# Mutating a nanobody against an RloB-like protein

An arginine sits midway along a helix of the RloB-like protein from Actinomyces, with a tryptophan one turn away. In the starting model, all three binding loops (CDRs) of a nanobody converged on that arginine.

Target sequence: MVFCVEGASEEAYLRAILNYRYDDAFAFVFWRSRGSKSSLRNLIEHVRLRLRDGEDPGDGVWIVCDTDQNSIHSALLEEWLDDDEELHHAALTDPCLEFWLILHYAQAPVSAGARQAEKELRGHMPGYRKGRPLPADLISRVDDAVRHERRRTGGADRARVWPRERSSQMPALIIWLDRLRASSRLVR

Starting nanobody: QVQLQESGGGLVAAGGSLRLSCAASGNISGIEDYGWYRQAPGKERELVASIFSEGLKVYADSVKGRFTISRDNAKNTVYLAMASLKPEDTAVYYCAAIKDPTPNPDPLRPENWSYWGQGTQVTVSS

Structure prediction before any mutation:
């Protein structure tokens, strides 16, 4: 599988999940654009370029990024997802990844914006710094994070569309990984 | 709660095709996973195909390349397109669904599916 991420924080979280929850059982690669800023448009453009050049998407491609608080990008996201309904995926978090991380500790984040979410997260994780490796203890709480977000949003927050304000599509990625792991057992 | 209704079964000659439908109704919010199981006389119920969240599809080896699972979320319906049918495909076909799936259970086991349809008979004559 392939991940294309906005920044180092998303990569650090995904590496921690793939290691601590899945015991490095998946073959994966990160497709990175050059440069320090990766808007949703730039991520989509980069993935399209690599696919056109014949690079293998494996089990699928996941774009993982924050919202930019501009709904203009919803059409761009939906178009890219429709290019391949089976292999193209996205997990967006509004406003930012830290909103999703708080759900590992709390039933509902209280913060409205990205700066407030970072501060709230540091209340749960005093040593938290963007882009640094994340501890196994955080990852051990991921089942709680999925349950918290689904209870908060009514169970079926829709992936494959622009996310609602103050929500995360990361549960869709976690469940997809769990199902993919379970499906490898069926062949045996 | 949730009700699943299969349709599209019947009698078909070997090499023929059928399309099964499974319509979900009731409190269907949170259904992300659908599956087709089958049970032949004297055999245990077995997985045929599943469609999971984000469109991940799983097929039994015996049906790969011949059967296709799909869904229409606007109609809350899942389909099983069956081609190149063989006499050994004769069975009662059951639709199943998981509502609010958790990260933990193995969804490929029959006991982990929350809802089941009544079944539709598929008979393939030689």
């Amino acid at each position: 599988m392939v991940f294309c991420v906005e920044g180092a924080s998303e990569e650090a979280y995904l590496r921690a999940i793939l290691n601590y929850r899945y015991d490095d059982a998946f073959a994966f690669v990160f497709w990175r654009s050059r440069g320090s800023k990766s808007s949703l448009r730039n991520l989509i453009e980069h993935v399209r370029l690599r696919l056109r050049d014949g690079e293998d998407p494996g089990d699928g491609v996941w774009i993982v990024c924050d919202t930019d608080q501009n709904s203009i990008h919803s059409a761009l996201l939906e178009e890219w997802l429709d290019d391949d309904e089976e292999l193209h995926h996205a997990a967006l978090t509004d406003p930012c990844l830290e909103f999703w991380l708080i759900l590992h500790y709390a039933q509902a984040p209280v913060s409205a914006g990205a700066r407030q979410a970072e501060k709230e997260l540091r209340g749960h994780m005093p040593g938290y710094r963007k882009g640094r490796p994340l501890p196994a203890d955080l990852i051990s709480r991921v089942d709680d994070a999925v349950r918290h977000e689904r209870r908060r949003t009514g169970g079926a927050d829709r992936a494959r569309v622009w996310p609602r304000e103050r929500s995360s599509q990361m549960p869709a990625l976690i469940i997809w990984l769990d199902r993919l792991r379970a499906s490898s057992r069926l062949v045996r | 709660q949730v009700q699943l209704q299969e349709s599209g079964g019947g009698l078909v000659a070997a090499g023929g095709s059928l399309r099964l439908s499974c319509a979900a109704s009731g409190n269907i919010s949170g259904i992300e996973d659908y599956g087709w199981y089958r049970q032949a006389p004297g055999k245990e119920r077995e997985l045929v195909a599943s469609i999971f969240s984000e469109g991940l599809k799983v097929y039994a080896d015996s049906v790969k390349g011949r059967f296709t699972i799909s869904r229409d979320n606007a109609k809350n319906t899942v389909y099983l397109a069956m081609a190149s049918l063989k006499p050994e495909d004769t069975a009662v076909y059951y639709c199943a669904a998981i509502k609010d799936p958790t990260p933990n259970p193995d969804p490929l086991r029959p006991e982990n599916w929350s809802y089941w349809g009544q079944g539709t008979q598929v008979t393939v004559s030689s």

The arginine is the target's Arg179 and the tryptophan its Trp176. Nanobody numbering simply runs along the chain, with no antibody scheme. Every structure and binding effect here was computed, and none was measured. Each trial mutated the best nanobody so far, called the reference, and was compared with it.

## Trial 1: E54D+P101D+N104D

In CDR2, Glu54 lay against the target's Trp62 and Trp176, hydrogen-bonded to His89 and formed a salt bridge with Arg160. In CDR3, Pro101 made a backbone hydrogen bond to Arg150, and Asn104 grazed Asp143 and Asp178.

The variant was predicted to underperform the reference badly, and no reliable binding pose emerged. Asp104 may have been repelled by the target's aspartates, though any of the mutations could be responsible.

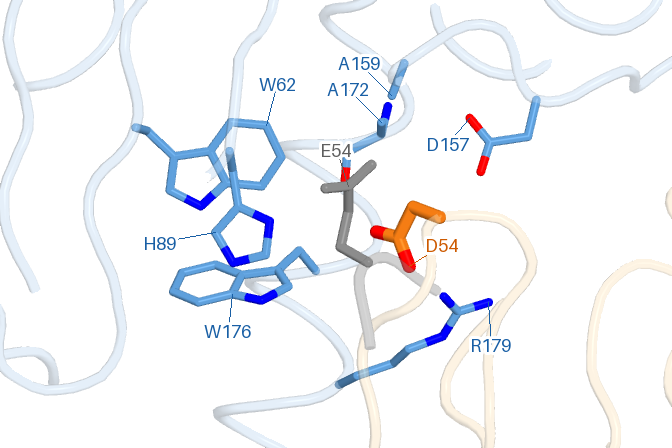
E54D near the target's Trp62, His89 and Trp176, with the old side chain gray, the new one orange and target residues blue. Dashes in these pictures mark polar contacts in a single prediction; only those that persist from model to model count as bonds in the text.

## Trial 2: G30D+N104D+L108K

Gly30 in CDR1 had no lasting contact, Asn104 skirted the target's aspartates, and Leu108 in CDR3 rested on Ala182 and Leu186.

Predicted affinity sank far below the reference, again without a dependable pose. Lysine would put a charge on a nonpolar patch, but the recurring N104D was also a suspect.

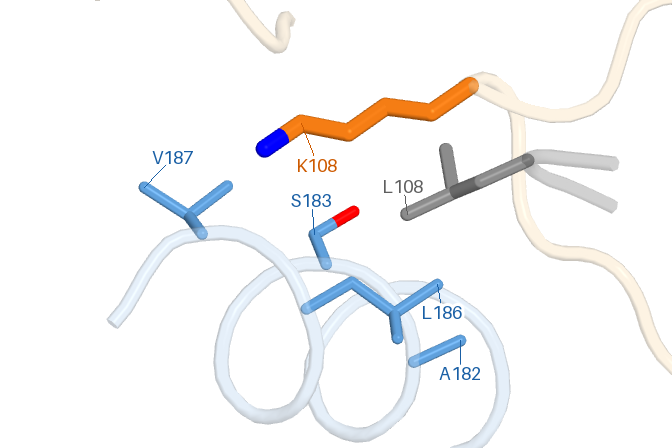
L108K beside the target's Ala182 and Leu186.

## Trial 3: E54L

This mutation replaced the glutamate that sat against the target's tryptophans and made polar bonds to His89 and Arg160.

The model had the variant binding more tightly, and it became the reference. Leu54 still lay against Trp62, Arg160 and Trp176, although the polar bonds were gone and the nanobody's Lys57 loosened its contact with Glu86. Stripping water from a carboxylate is costly, so this aromatic pocket probably suited leucine better, even at the price of a salt bridge.

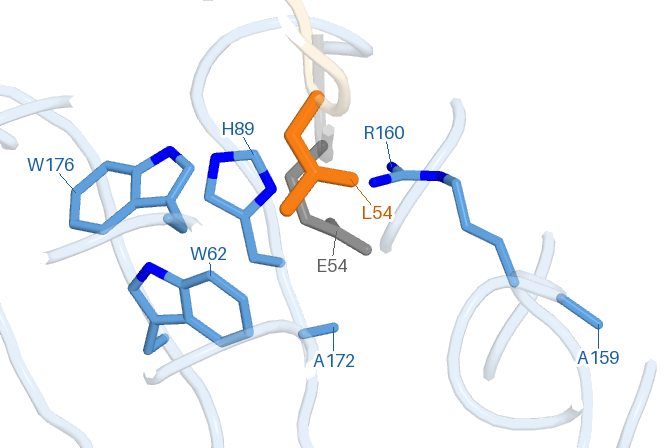
E54L among the target's Trp62, His89, Arg160 and Trp176.

## Trial 4: F52H

Phe52 in CDR2 leaned on the target's Arg179.

Histidine there produced much weaker predicted binding and no trustworthy pose. Its smaller, more polar ring may have been a poorer partner for arginine in this version of the nanobody, but no contacts were available to confirm that.

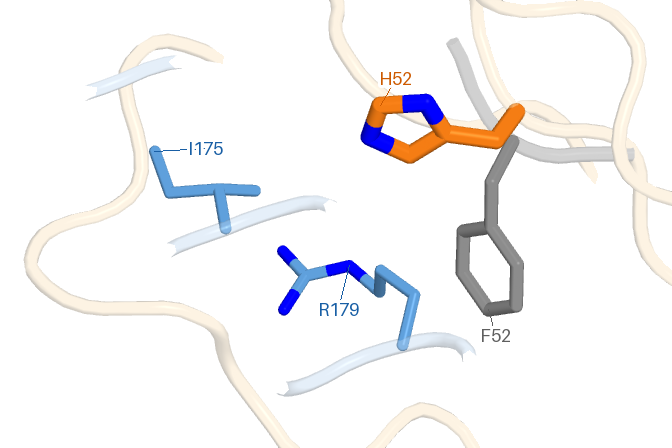
F52H overlaid on the reference pose, near the target's Ile175 and Arg179.

## Trial 5: K57H+N104Y+L108W

Lys57 in CDR2 brushed the target's Glu86, Asn104 had a backbone hydrogen bond to Asp178, and Leu108 covered Ala182 and Leu186.

With these mutations, computed affinity slipped. His57 stayed marginal, Tyr104 spread over Asp178, Arg179 and Ala182, and Trp108 reached Arg185 and hydrogen-bonded to Ala182's backbone. The pose shifted, and despite other new contacts, the nanobody's Glu32 lost its salt bridges to Arg150 and Arg158. The bulky rings may have levered it away from those partners.

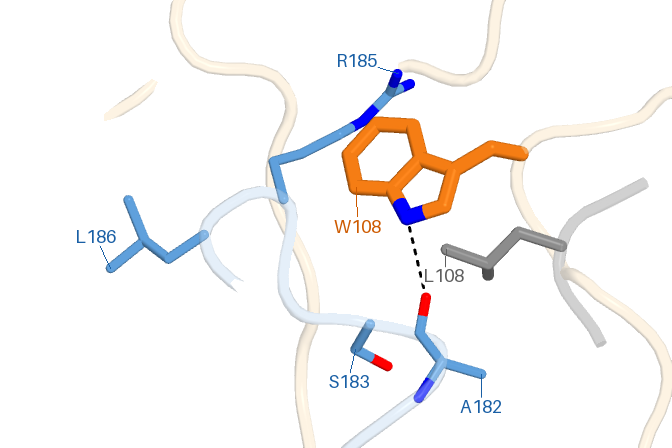
L108W near the target's Ala182, Arg185 and Leu186.

## Trial 6: S53G+T102S+P105V

Ser53 in CDR2 had no regular partner. In CDR3, Thr102 lightly touched the target's Ile175 and Arg179, and Pro105 did the same with Ala182 and Arg185.

The variant was expected to bind about as strongly as the reference and was not kept. The new residues only skimmed the target, suggesting peripheral positions. Pro103 gained contact with Ile175 and Asn104 a hydrogen bond to Arg181, without net benefit.

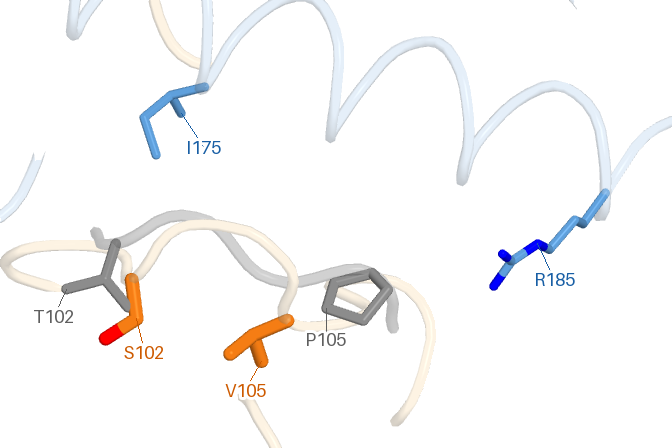
T102S and P105V near the target's Ile175 and Arg185.

## Trial 7: S29F+F52H+N104G

Ser29 in CDR1 had no stable contact, Phe52 rested on the target's Arg179, and Asn104 bonded to Asp178 through its backbone.

This combination outperformed the reference in the predictions and replaced it. Phe29 grazed Gly154, His52 stayed on Arg179, and Gly104 kept the backbone bond, which needs no side chain. Gly30 gained a backbone bond to Arg158 and Pro107 reached Asp178, while Pro101 lost Arg150 and Leu108 lost Leu186.

Since F52H alone had fared badly, its effect apparently depended on context. Glycine may have let CDR3 settle differently, but no mutation could be credited individually.

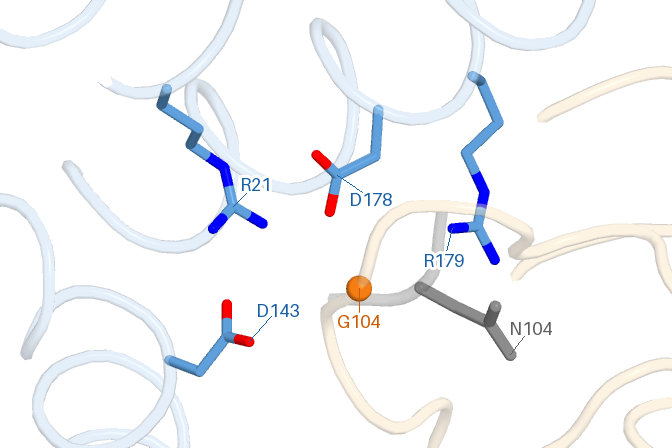
N104G near the target's Asp143, Asp178 and Arg179.

## Trial 8: G55Q+P103R+G104A

Gly55 in CDR2 just reached the target's Glu86. Pro103 in CDR3 nestled against Asp143, Val146 and Arg147, and Gly104 bonded to Asp178.

Modelled affinity fell far below the reference, with no convincing pose. Arginine would replace a compact ring with a long positive chain beside Arg147, and losing the glycines could have strained the loops.

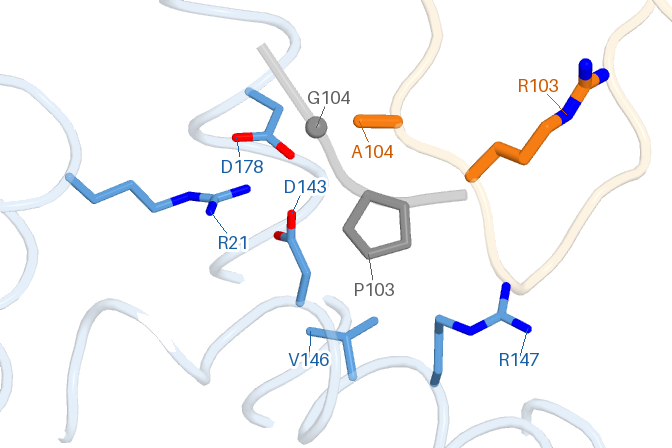
P103R and G104A overlaid on the reference pose, near the target's Asp143, Val146, Arg147 and Asp178.

## Trial 9: V58A

Val58 in CDR2 sat on the target's Ser183 and Leu186.

The variant was predicted to bind much like the reference, which stayed in place. Ala58 kept both contacts, so a methyl group seemed sufficient. Changes elsewhere, including a new hydrogen bond from Ser50 to Arg179 and the loss of Gly104's bond to Asp178, apparently balanced out.

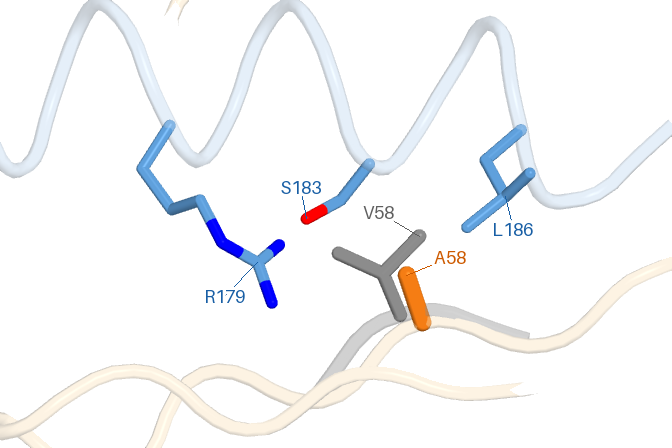
V58A beside the target's Ser183 and Leu186.

## Trial 10: D33Y+H52E+G55N

Asp33 in CDR1 formed a salt bridge with the target's Arg179, His52 lay against that same arginine, and Gly55 brushed Glu86.

The result was far weaker computed binding and no credible pose. Arg179 would lose both its established acidic partner and its neighbouring ring, and glutamate at 52 apparently could not compensate.

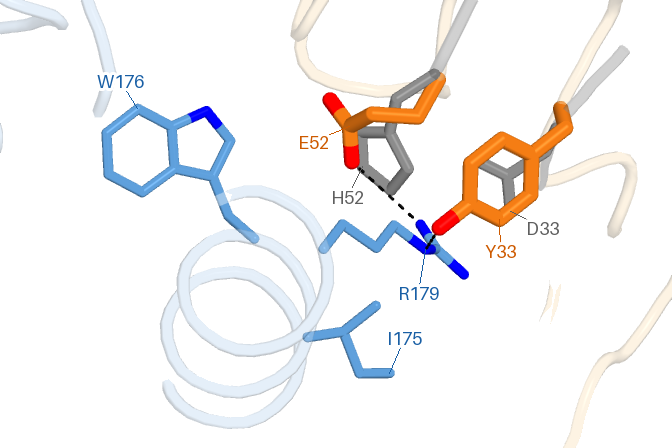
H52E and D33Y around the target's Ile175, Trp176 and Arg179.

## Trial 11: D33Y+V58L+G104N

Asp33 paired with the target's Arg179, Val58 touched Ser183 and Leu186, and Gly104 bonded to Asp178.

Predicted affinity dropped steeply, and the nanobody adopted a different pose. Tyr33 only grazed Arg179, Leu58 ended up near Glu86, and Asn104 hydrogen-bonded to Ile175's backbone. Both variants carrying D33Y had fared poorly, suggesting that the salt bridge anchored the pose, although neither isolated it.

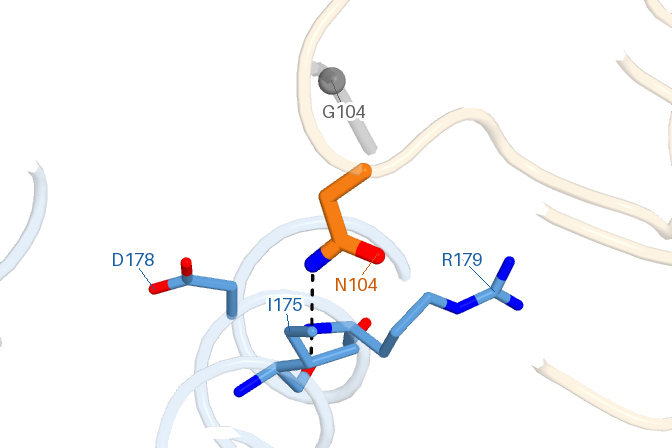
G104N near the target's Ile175, Asp178 and Arg179, with the reference overlaid on the variant's pose.

## Trial 12: T102V+P107R+L108R

Within CDR3, Thr102 brushed the target's Arg147, Pro107 lay across Asp178, Arg179 and Ala182, and Leu108 lightly touched Ala182.

The variant was computed to bind far less strongly than the reference and had no well-defined pose. The new arginines would face a helix already bearing Arg179 and Arg181, making repulsion a plausible cause.

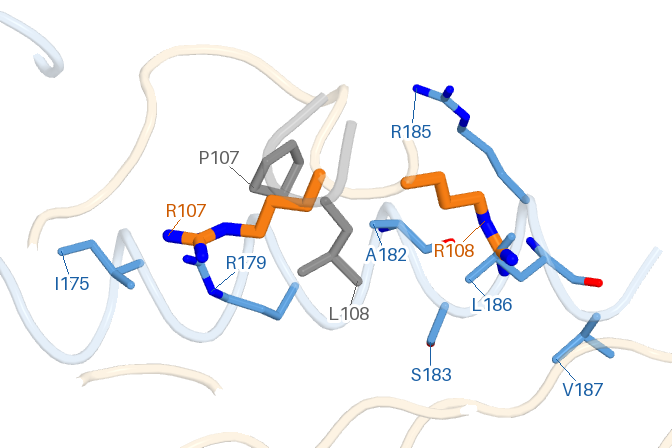
P107R and L108R overlaid on the reference pose, near the target's Arg179, Ala182 and Arg185.

## Trial 13: N112S

Asn112 in CDR3 made no persistent contact with the target.

The mutant fell well short of the reference in predicted binding. Ser112 made no contact either, yet Gly30 lost its bond to Arg158 and Leu54 lost touch with Arg160. The contacts do not explain so large a drop; perhaps the asparagine supported CDR3's shape.

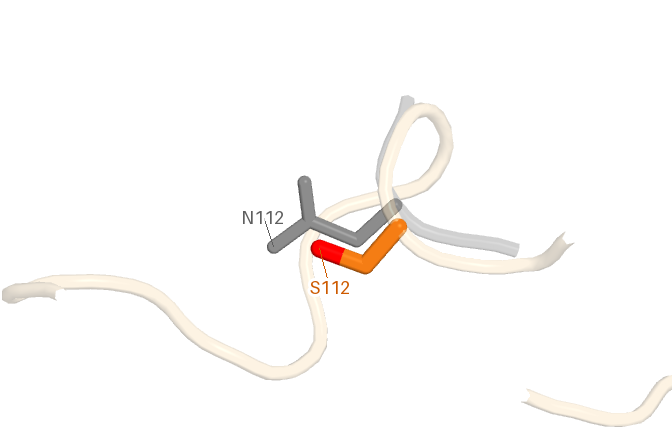
N112S, with no target residue close enough to draw.

## Trial 14: F29S+L56D+V58W

Phe29 skimmed the target's Gly154, Leu56 in CDR2 pressed on Arg179 and Leu180, and Val58 met Ser183 and Leu186.

Expected affinity sank far below the reference, and the pose became uncertain. Aspartate would bring a charge against Leu180, and tryptophan might crowd the helix, but these effects could not be separated from the reversion at 29.

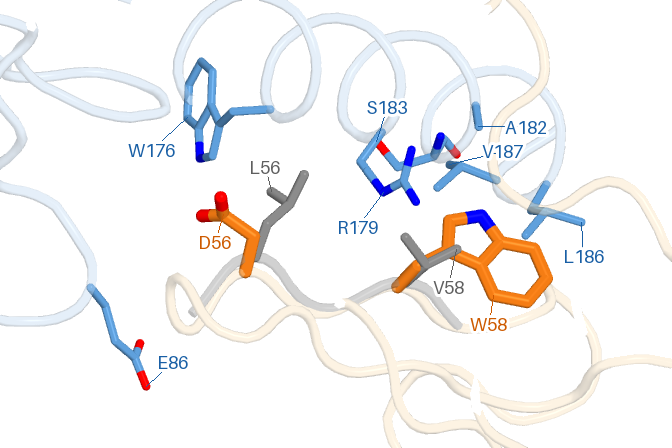
L56D and V58W overlaid on the reference pose, near the target's Arg179, Ser183 and Leu186.

## Trial 15: L56P+V58A+T102V

Leu56 rested on the target's Arg179 and Leu180, Val58 on Ser183 and Leu186, and Thr102 brushed Arg147.

This variant bound more tightly in the model and became the reference. Pro56 kept leucine's contacts and added Trp176, Ala58 held its place, and Val102 grazed Ile175. Asp33 nestled against Arg179, His52 reached Ile175, and Leu54 gained a backbone hydrogen bond to His89, though Gly30 lost its bond to Arg158.

Proline may have stiffened CDR2 in a shape that fitted the helix. V58A alone had been neutral, which points tentatively to L56P, T102V or the combination.

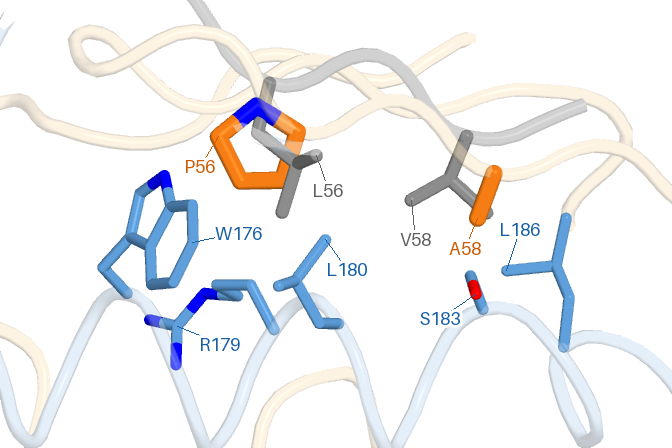
L56P and V58A along the target's Trp176, Arg179, Leu180, Ser183 and Leu186.

## Trial 16: E32Q+A58H+P107Q

Glu32 in CDR1 formed salt bridges with the target's Arg150 and Arg158. Ala58 touched Ser183 and Leu186, and Pro107 spanned Asp178, Arg179 and Ala182.

These mutations gave much weaker predicted binding. Neutral Gln32 only brushed Arg150 and Ile175, His58 kept alanine's contacts, and Gln107 retained just Arg179. The nanobody's Asp100 switched from Arg158 to Arg150, and Gly104 lost a backbone bond to Arg181. The missing charge and proline were the likeliest causes.

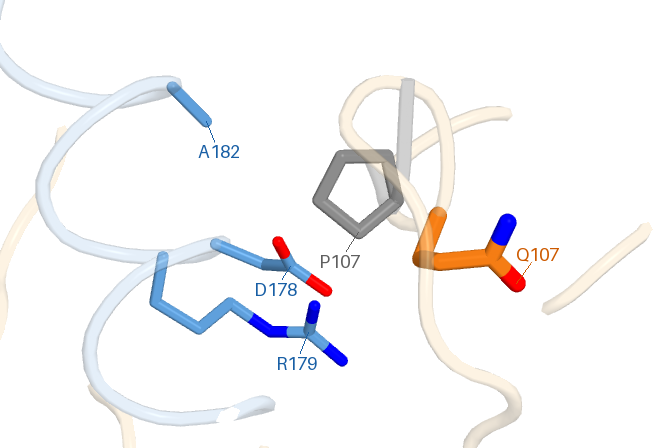
P107Q beside the target's Asp178, Arg179 and Ala182.

## Trial 17: A58F

Ala58 lay on the target's Ser183 and Leu186.

With phenylalanine there, computed affinity was essentially preserved, and the reference was retained. The ring only skimmed Ser183 and Val187, suggesting an open edge where extra bulk earned nothing.

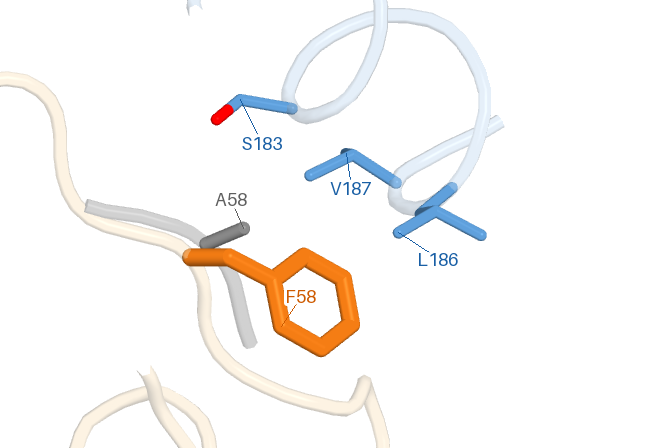
A58F near the target's Ser183, Leu186 and Val187.

## What this target wants from a binder

The best design came from trial 15 and carried S29F+F52H+E54L+L56P+V58A+T102V+N104G. It had a confidently modelled interface and far better predicted binding than the starting nanobody.

Final nanobody: QVQLQESGGGLVAAGGSLRLSCAASGNIFGIEDYGWYRQAPGKERELVASIHSLGPKAYADSVKGRFTISRDNAKNTVYLAMASLKPEDTAVYYCAAIKDPVPGPDPLRPENWSYWGQGTQVTVSS

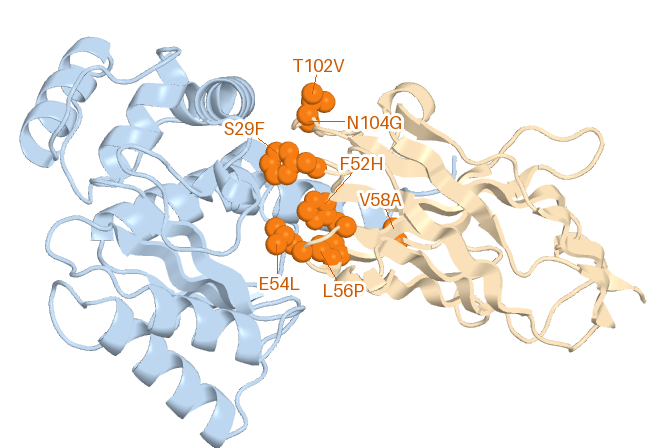
The final complex, with the target pale blue, the nanobody pale orange and side chains that differ from the start as orange spheres.

The predictions favored acidic residues facing the target's arginines: Asp33 for Arg179, Glu32 for Arg150 and Arg158, and Asp100 for Arg158. They also favored a nonpolar CDR2, with Leu54 between the target's Trp62 and Trp176, and Pro56 against Trp176 and Leu180. Leucine at 54 was the only improvement traced to a single mutation. Position 52 held a ring against Arg179, though histidine did well only alongside other changes.

In CDR3, the favored designs had compact residues: Pro103 against the target's Val146, Gly104 bonding through its backbone to Asp178 and Arg181, and Pro107 and Leu108 on Ala182. Position 58 accepted valine, alanine or phenylalanine about equally.

The predictions argued against removing the CDR1 acids, adding positive charge at 103, 107 or 108, putting aspartate at 54, 56 or 104, and crowding CDR3 with large rings, although all of that evidence came from combined mutations. They also favored keeping Asn112, which mattered without touching the target.